An arginine on a loop near the C-terminus, where it meets several acidic binder residues, is the most distinctive feature of the site on this target, a cupin from Geodermatophilaceae. The binder is a 65-residue helical miniprotein. All structures and outcomes here are predicted by computation, and none has been checked by experiment.

Target sequence: MDDRGPVNLDELATELLADAAMQNALRAAHTLPHPVDGLRQTVIALIRNQDLAEHESPGPATLLVLRGRVRLVAGEQTEVLAAHQISPIPNRRHSLHADEDSVVLLSVAIPQRAPTGTR

Starting binder sequence: MLEEIKEIFENASVEEAPEAFQEAKRILDEELDEREARGEPVEKEYDRAYGIMIDLKLNLLLRNQ

Backbone model:
Amino acid sequence: MDDRGPVNLDELATELLADAAMQNALRAAHTLPHPVDGLRQTVIALIRNQDLAEHESPGPATLLVLRGRVRLVAGEQTEVLAAHQISPIPNRRHSLHADEDSVVLLSVAIPQRAPTGTR
Amino acid sequence: MLEEIKEIFENASVEEAPEAFQEAKRILDEELDEREARGEPVEKEYDRAYGIMIDLKLNLLLRNQ
């Protein structure tokens, strides 16, 4: 994919789902070009019933669903997100489950580097 | 620095991802603290390196389930 111009998310989502279907793990990701400092964006495809394992976000983040339907699970709480919905990612351990073939856009803000004495 | 960080994630399991990220962050902070103490600007390098750490952690989580 040529990263000199705008990215067509519909086209990318289609390509990434096809790629994910060919992987043993049935998952695939593509990091978007990031000419803007402080923001990292990744498109993730999950074939039906696949998970992104439990983890913590490395910074403030949102999850936008481009295709399909996913569950964002944190502890006992579950939020169901369908195509064209966006939600903040909780600042705690969470996992992601695909109810159907799904594509999501993960946007993560890179935290500011704290002064030495505060880390 | 980046090669050491990449190796940490290459050798980590999904269960070790939080510890791998913390160790990578420690290495990054120590290196950039030293450069900053020498008067070197560090903001762009921090942004780039932290972003690479995000990518490496995500790839770890995606390939092992």

Initially, binder helix 2 offers D29, D33 and E36 to target R113 and R119. Helix 3 lays Y50, I54, L58, L61 and L62 across the target's strands and neighbouring loops, while its D55 pairs with target R40. Each mutant is built from and compared with the working design, the best so far. Residues belong to the binder unless assigned to the target.

After D29L, E36D, Y50H and N64Y, predicted affinity is far lower. No reliable binding mode emerges. The mutations remove one salt-bridging acid, shorten another and replace the tyrosine that lies against target P58, I110 and P111, so several causes are plausible.

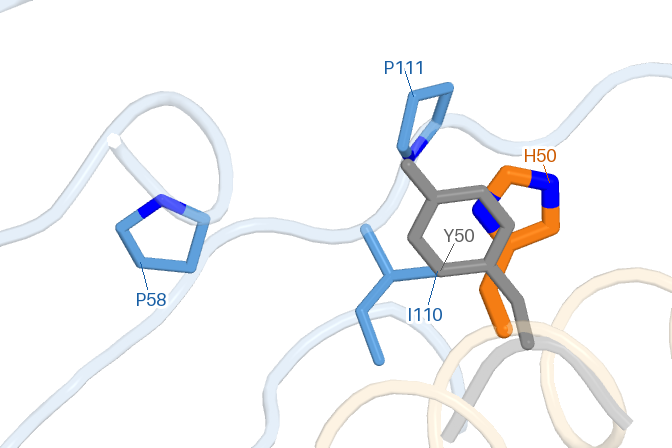
Y50H beside target P58, I110 and P111, with the old side chain gray, the new one orange and target residues blue. Dashes in these pictures mark polar contacts in a single prediction; the text goes by what most predictions agree on, which may be fewer bonds.

For V42E, Y46A and R63F, the predicted outcome is a large loss of affinity. E42 gains a salt bridge to target R113, and F63, near the C-terminus, rests against target R27 and A28. However, D29 loses its salt bridge and Y50 its hydrogen bond to the target backbone. Removing the Y46 ring may unsettle this region, although A46 still reaches target R113.

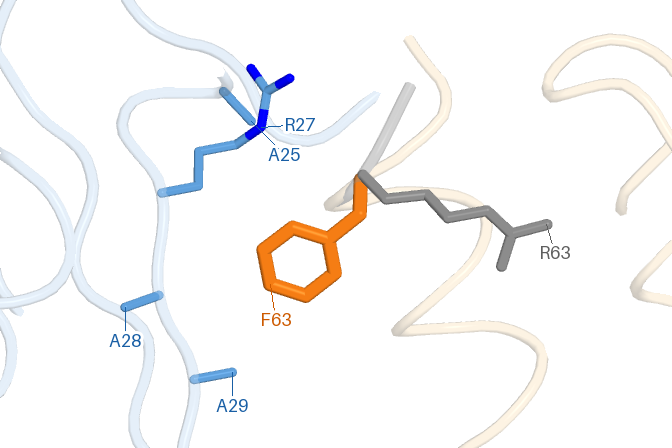
R63F with target A25, R27, A28 and A29.

The expected effect of P18W, L58M and N64Q on affinity is strongly detrimental. The complex cannot be placed with confidence. Methionine may fit poorly where leucine met target T42, I44 and L52, or tryptophan may crowd the start of helix 2.

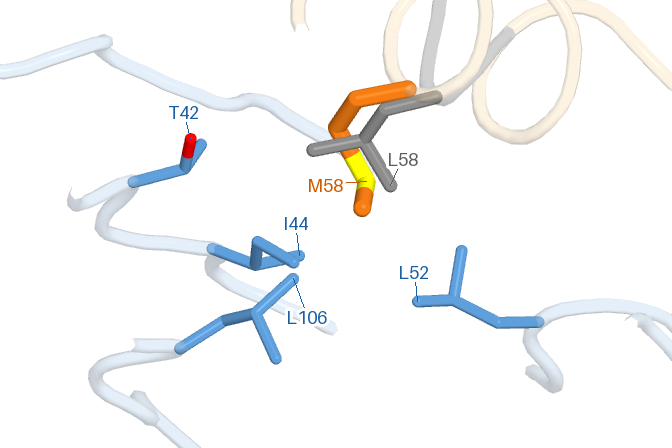
L58M with target T42, I44, L52 and L106.

Grafting P18T, Q22K and D47Y onto the working design improves its predicted grip. In helix 3, D47 sat near the like charge of target D37, whereas Y47 lies against target D37, G38 and I110, probably exchanging repulsion for packing. In helix 2, T18 hydrogen-bonds to the backbone of target E56, which K22 just reaches. All three mutations are carried forward.

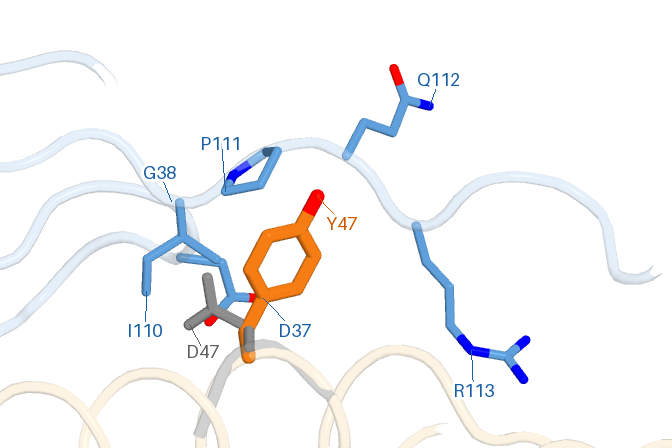
D47Y with target D37, G38, I110 and P111.

The predicted effect of L32A, V42H and G51A is weaker binding. G51 in helix 3 makes a backbone hydrogen bond to target R40, and A51 makes a packing contact instead, suggesting that even a methyl group intrudes. A32 also settles against target R113 while H42 draws back from it, so the cause is not isolated.

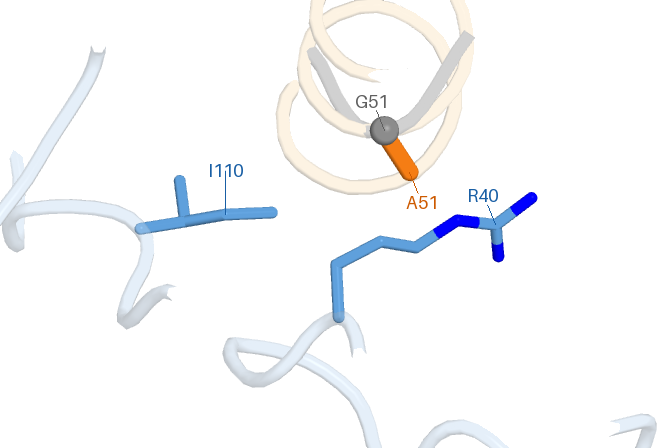
G51A with target R40 and I110.

With K22A, Y46L, Y47F and I54K, computed affinity falls sharply. No dependable arrangement of the chains is found. I54 sits among target R40, P58, V108 and I110, where lysine would bring a positive charge into largely nonpolar surroundings beside an arginine. Replacing two tyrosines may add to the cost.

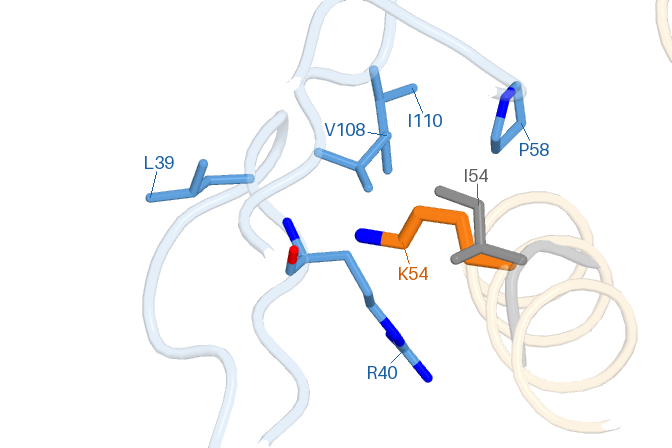
I54K, laid onto the earlier design's pose, with target R40, P58, V108 and I110.

E7R and L58V yield a predicted gain of affinity. Position 7, in helix 1, makes no lasting target contact with either side chain. L58 pressed against target T42 and I44, while V58 only grazes these, A29 and L106. The shorter side chain may let helix 3 settle differently, since K57 gains a hydrogen bond to target H55 and L62 trades target L52 for A28. Both mutations are retained.

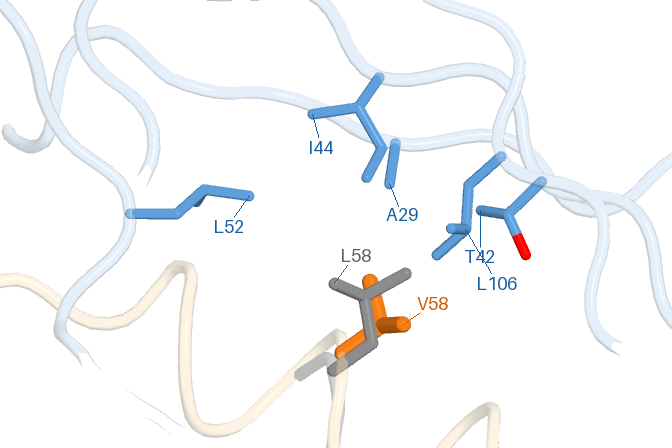
L58V with target A29, T42, I44 and L106.

E10A, K57H and N64P are expected to be highly detrimental to affinity. H57 still rests on target H55 but lacks the lysine's hydrogen bonds to that residue and to the target E56 backbone, perhaps through insufficient reach. T18 also loses its hold on target E56. Position 10 stays clear of the target, and P64 touches target A25 as asparagine did.

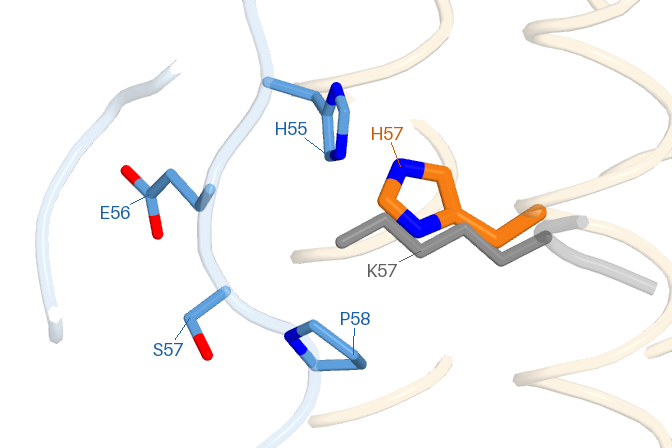
K57H with target H55, E56, S57 and P58.

Adding F21Y and I52R greatly loosens the modelled grip. F21 in helix 2 packs against target P58, but Y21 scarcely reaches it, and T18 again releases target E56. The added hydroxyl may be hard to accommodate. R52, like the isoleucine before it, only brushes target R40, but places a like charge nearby.

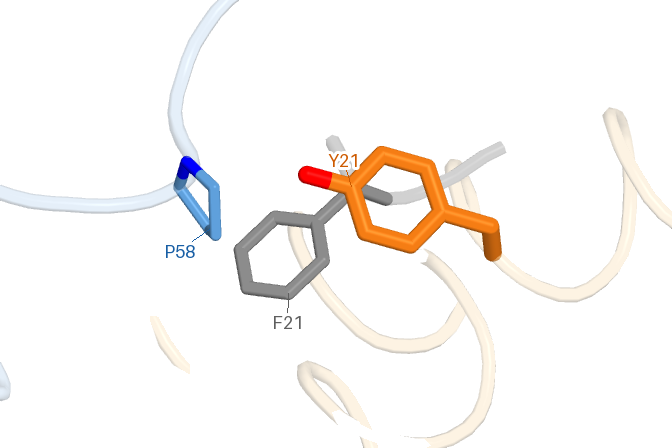
F21Y with target P58.

G51L and L62Q are predicted to make binding much weaker. The binder finds no credible position. Leucine probably crowds the approach of target R40 to the helix backbone, and glutamine replaces a nonpolar side chain that covers target R27, A28 and A29.

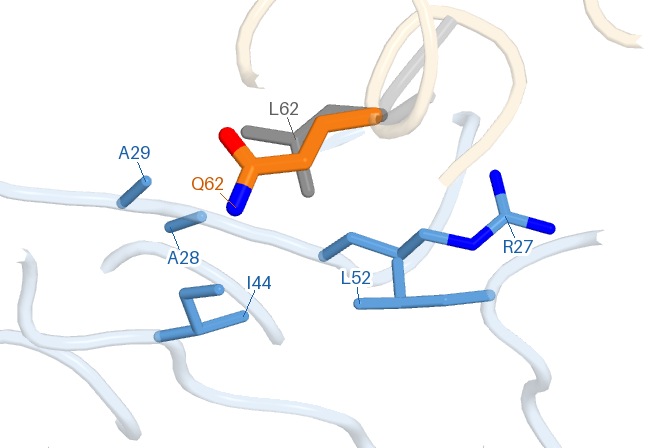
L62Q, laid onto the earlier design's pose, with target R27, A28 and A29.

After K25L and V58I, predicted affinity is about the same. I58 makes firmer contact with target T42, while L25 gives up the lysine's marginal contact with target R119. Position 58 appears to tolerate either β-branched residue, and the working design keeps K25 and V58.

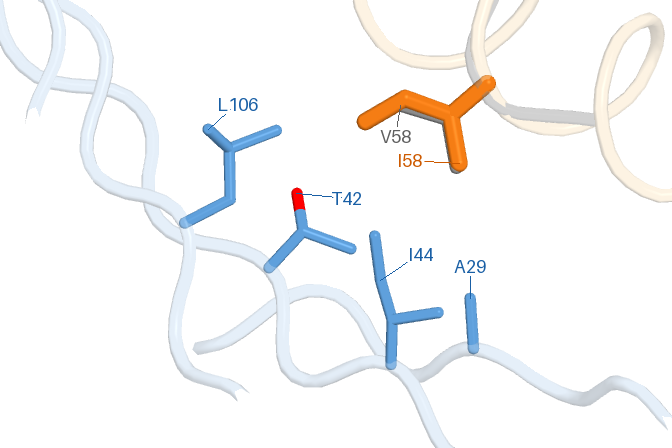
V58I with target A29, T42, I44 and L106.

For V14P, E15G, D29E and I52E, the prediction is a gain of affinity. D29 formed a salt bridge with target R119 alone, whereas the longer E29 engages target R113 too. E52 only skirts target R40, though its charge is complementary. P14 and G15, in the loop before helix 2, lightly touch the target around A53. The extra bridge is a plausible contributor, and all four mutations are kept.

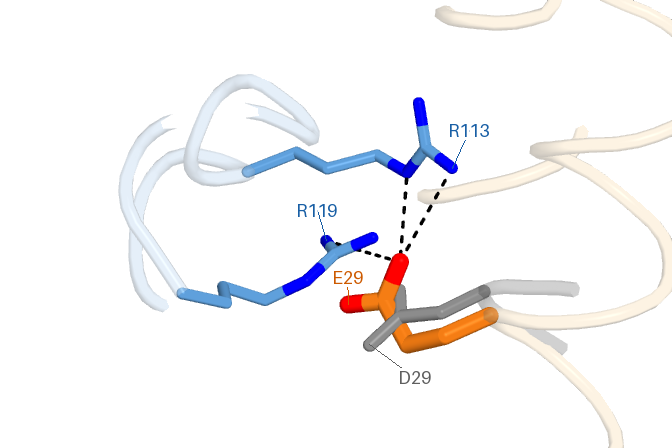
D29E with target R113 and R119.

The computed effect of F21H, Y50D and R63K on affinity is severely detrimental. No convincing complex results. Two large aromatic residues that contact target P58 give way to smaller polar ones, and aspartate is poorly suited to covering target I110 and P111. R63 made only a peripheral contact.

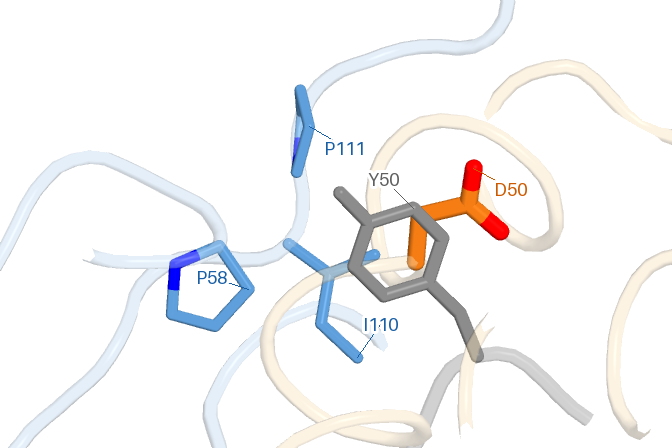
Y50D, laid onto the earlier design's pose, with target P58, I110 and P111.

Introducing K22R, Y47F, E52I and I54R substantially loosens the predicted grip. F47 preserves the tyrosine's packing, and position 52 stays marginal. R22 lacks the salt bridge that K22 now makes with target E56, and R54 only grazes the nonpolar patch that isoleucine filled. As with I54K, a positive charge seems ill suited there, although neither mutation appears alone.

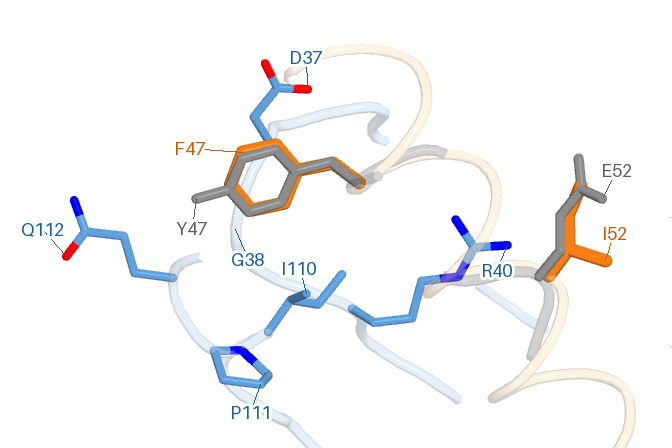
Y47F and E52I with target D37, G38, R40 and I110.

With D33F and Y47K, binding is expected to become weaker. F33 forfeits the aspartate's salt bridges to target R113 and R119 and its hydrogen bond to target T116. K47 touches target D37 without forming a salt bridge and leaves target G38 and I110 uncovered, suggesting that a ring serves better here than an opposite charge.

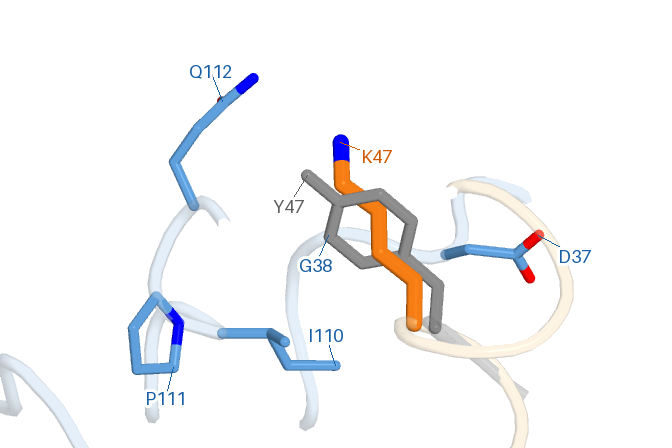
Y47K with target D37, G38 and I110.

After Y46N and L61I, computed affinity is much lower. N46 keeps the hydrogen bond to the target P111 backbone and the contact with target R113. I61 stays on target H55 but shifts from target A53 to L52. D33 loses its bond to target T116 and L62 its contact with target A28, but these modest changes do not readily explain so large a drop.

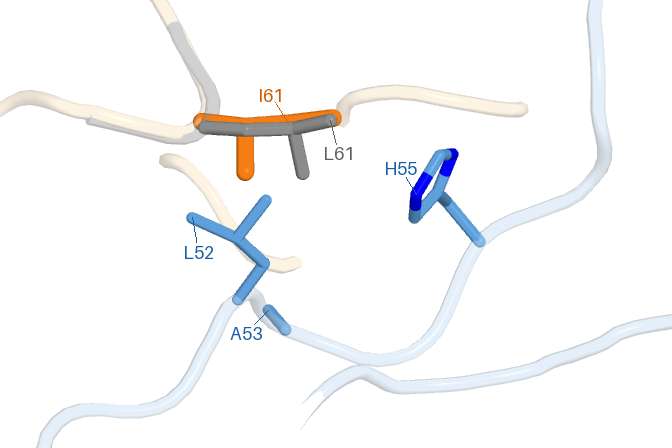
L61I with target L52, A53 and H55.

The best design overall carries E7R, V14P, E15G, P18T, Q22K, D29E, D47Y, I52E and L58V. It is predicted to bind far better than the starting design, with a confidently modelled interface.

Final binder sequence: MLEEIKRIFENASPGEATEAFKEAKRILEEELDEREARGEPVEKEYYRAYGEMIDLKVNLLLRNQ

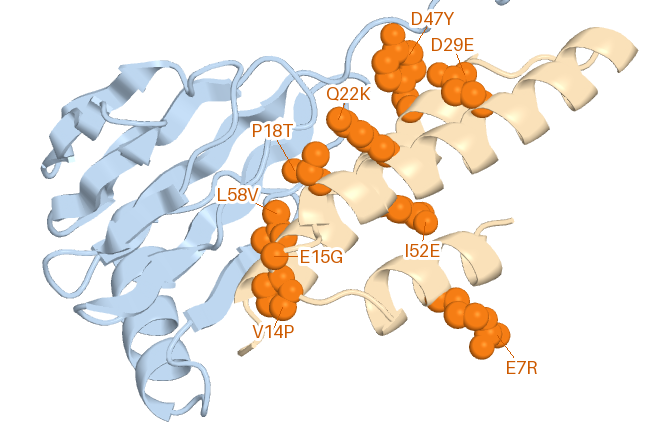
The final complex, with the target pale blue, the binder pale orange and side chains that differ from the start as orange spheres.

Because every mutant combines mutations, preferences at single positions remain inferences. On helix 2, the predictions favor acids at 29, 33 and 36 facing target R113 and R119, phenylalanine at 21 against target P58, and T18 and K22 beside target E56. On helix 3, they favor tyrosines at 46, 47 and 50 around target I110 and P111, and isoleucine at 54 on the nonpolar patch. Target R40 is best met by glycine at 51 and an acid at 55. Further along, the favored residues are a hydrogen-bonding lysine at 57, valine or isoleucine at 58, and leucines at 61 and 62. The predictions argue against an acid next to target D37, added bulk at 51, positive charge at 54, and replacing the aromatic residues with small or polar ones.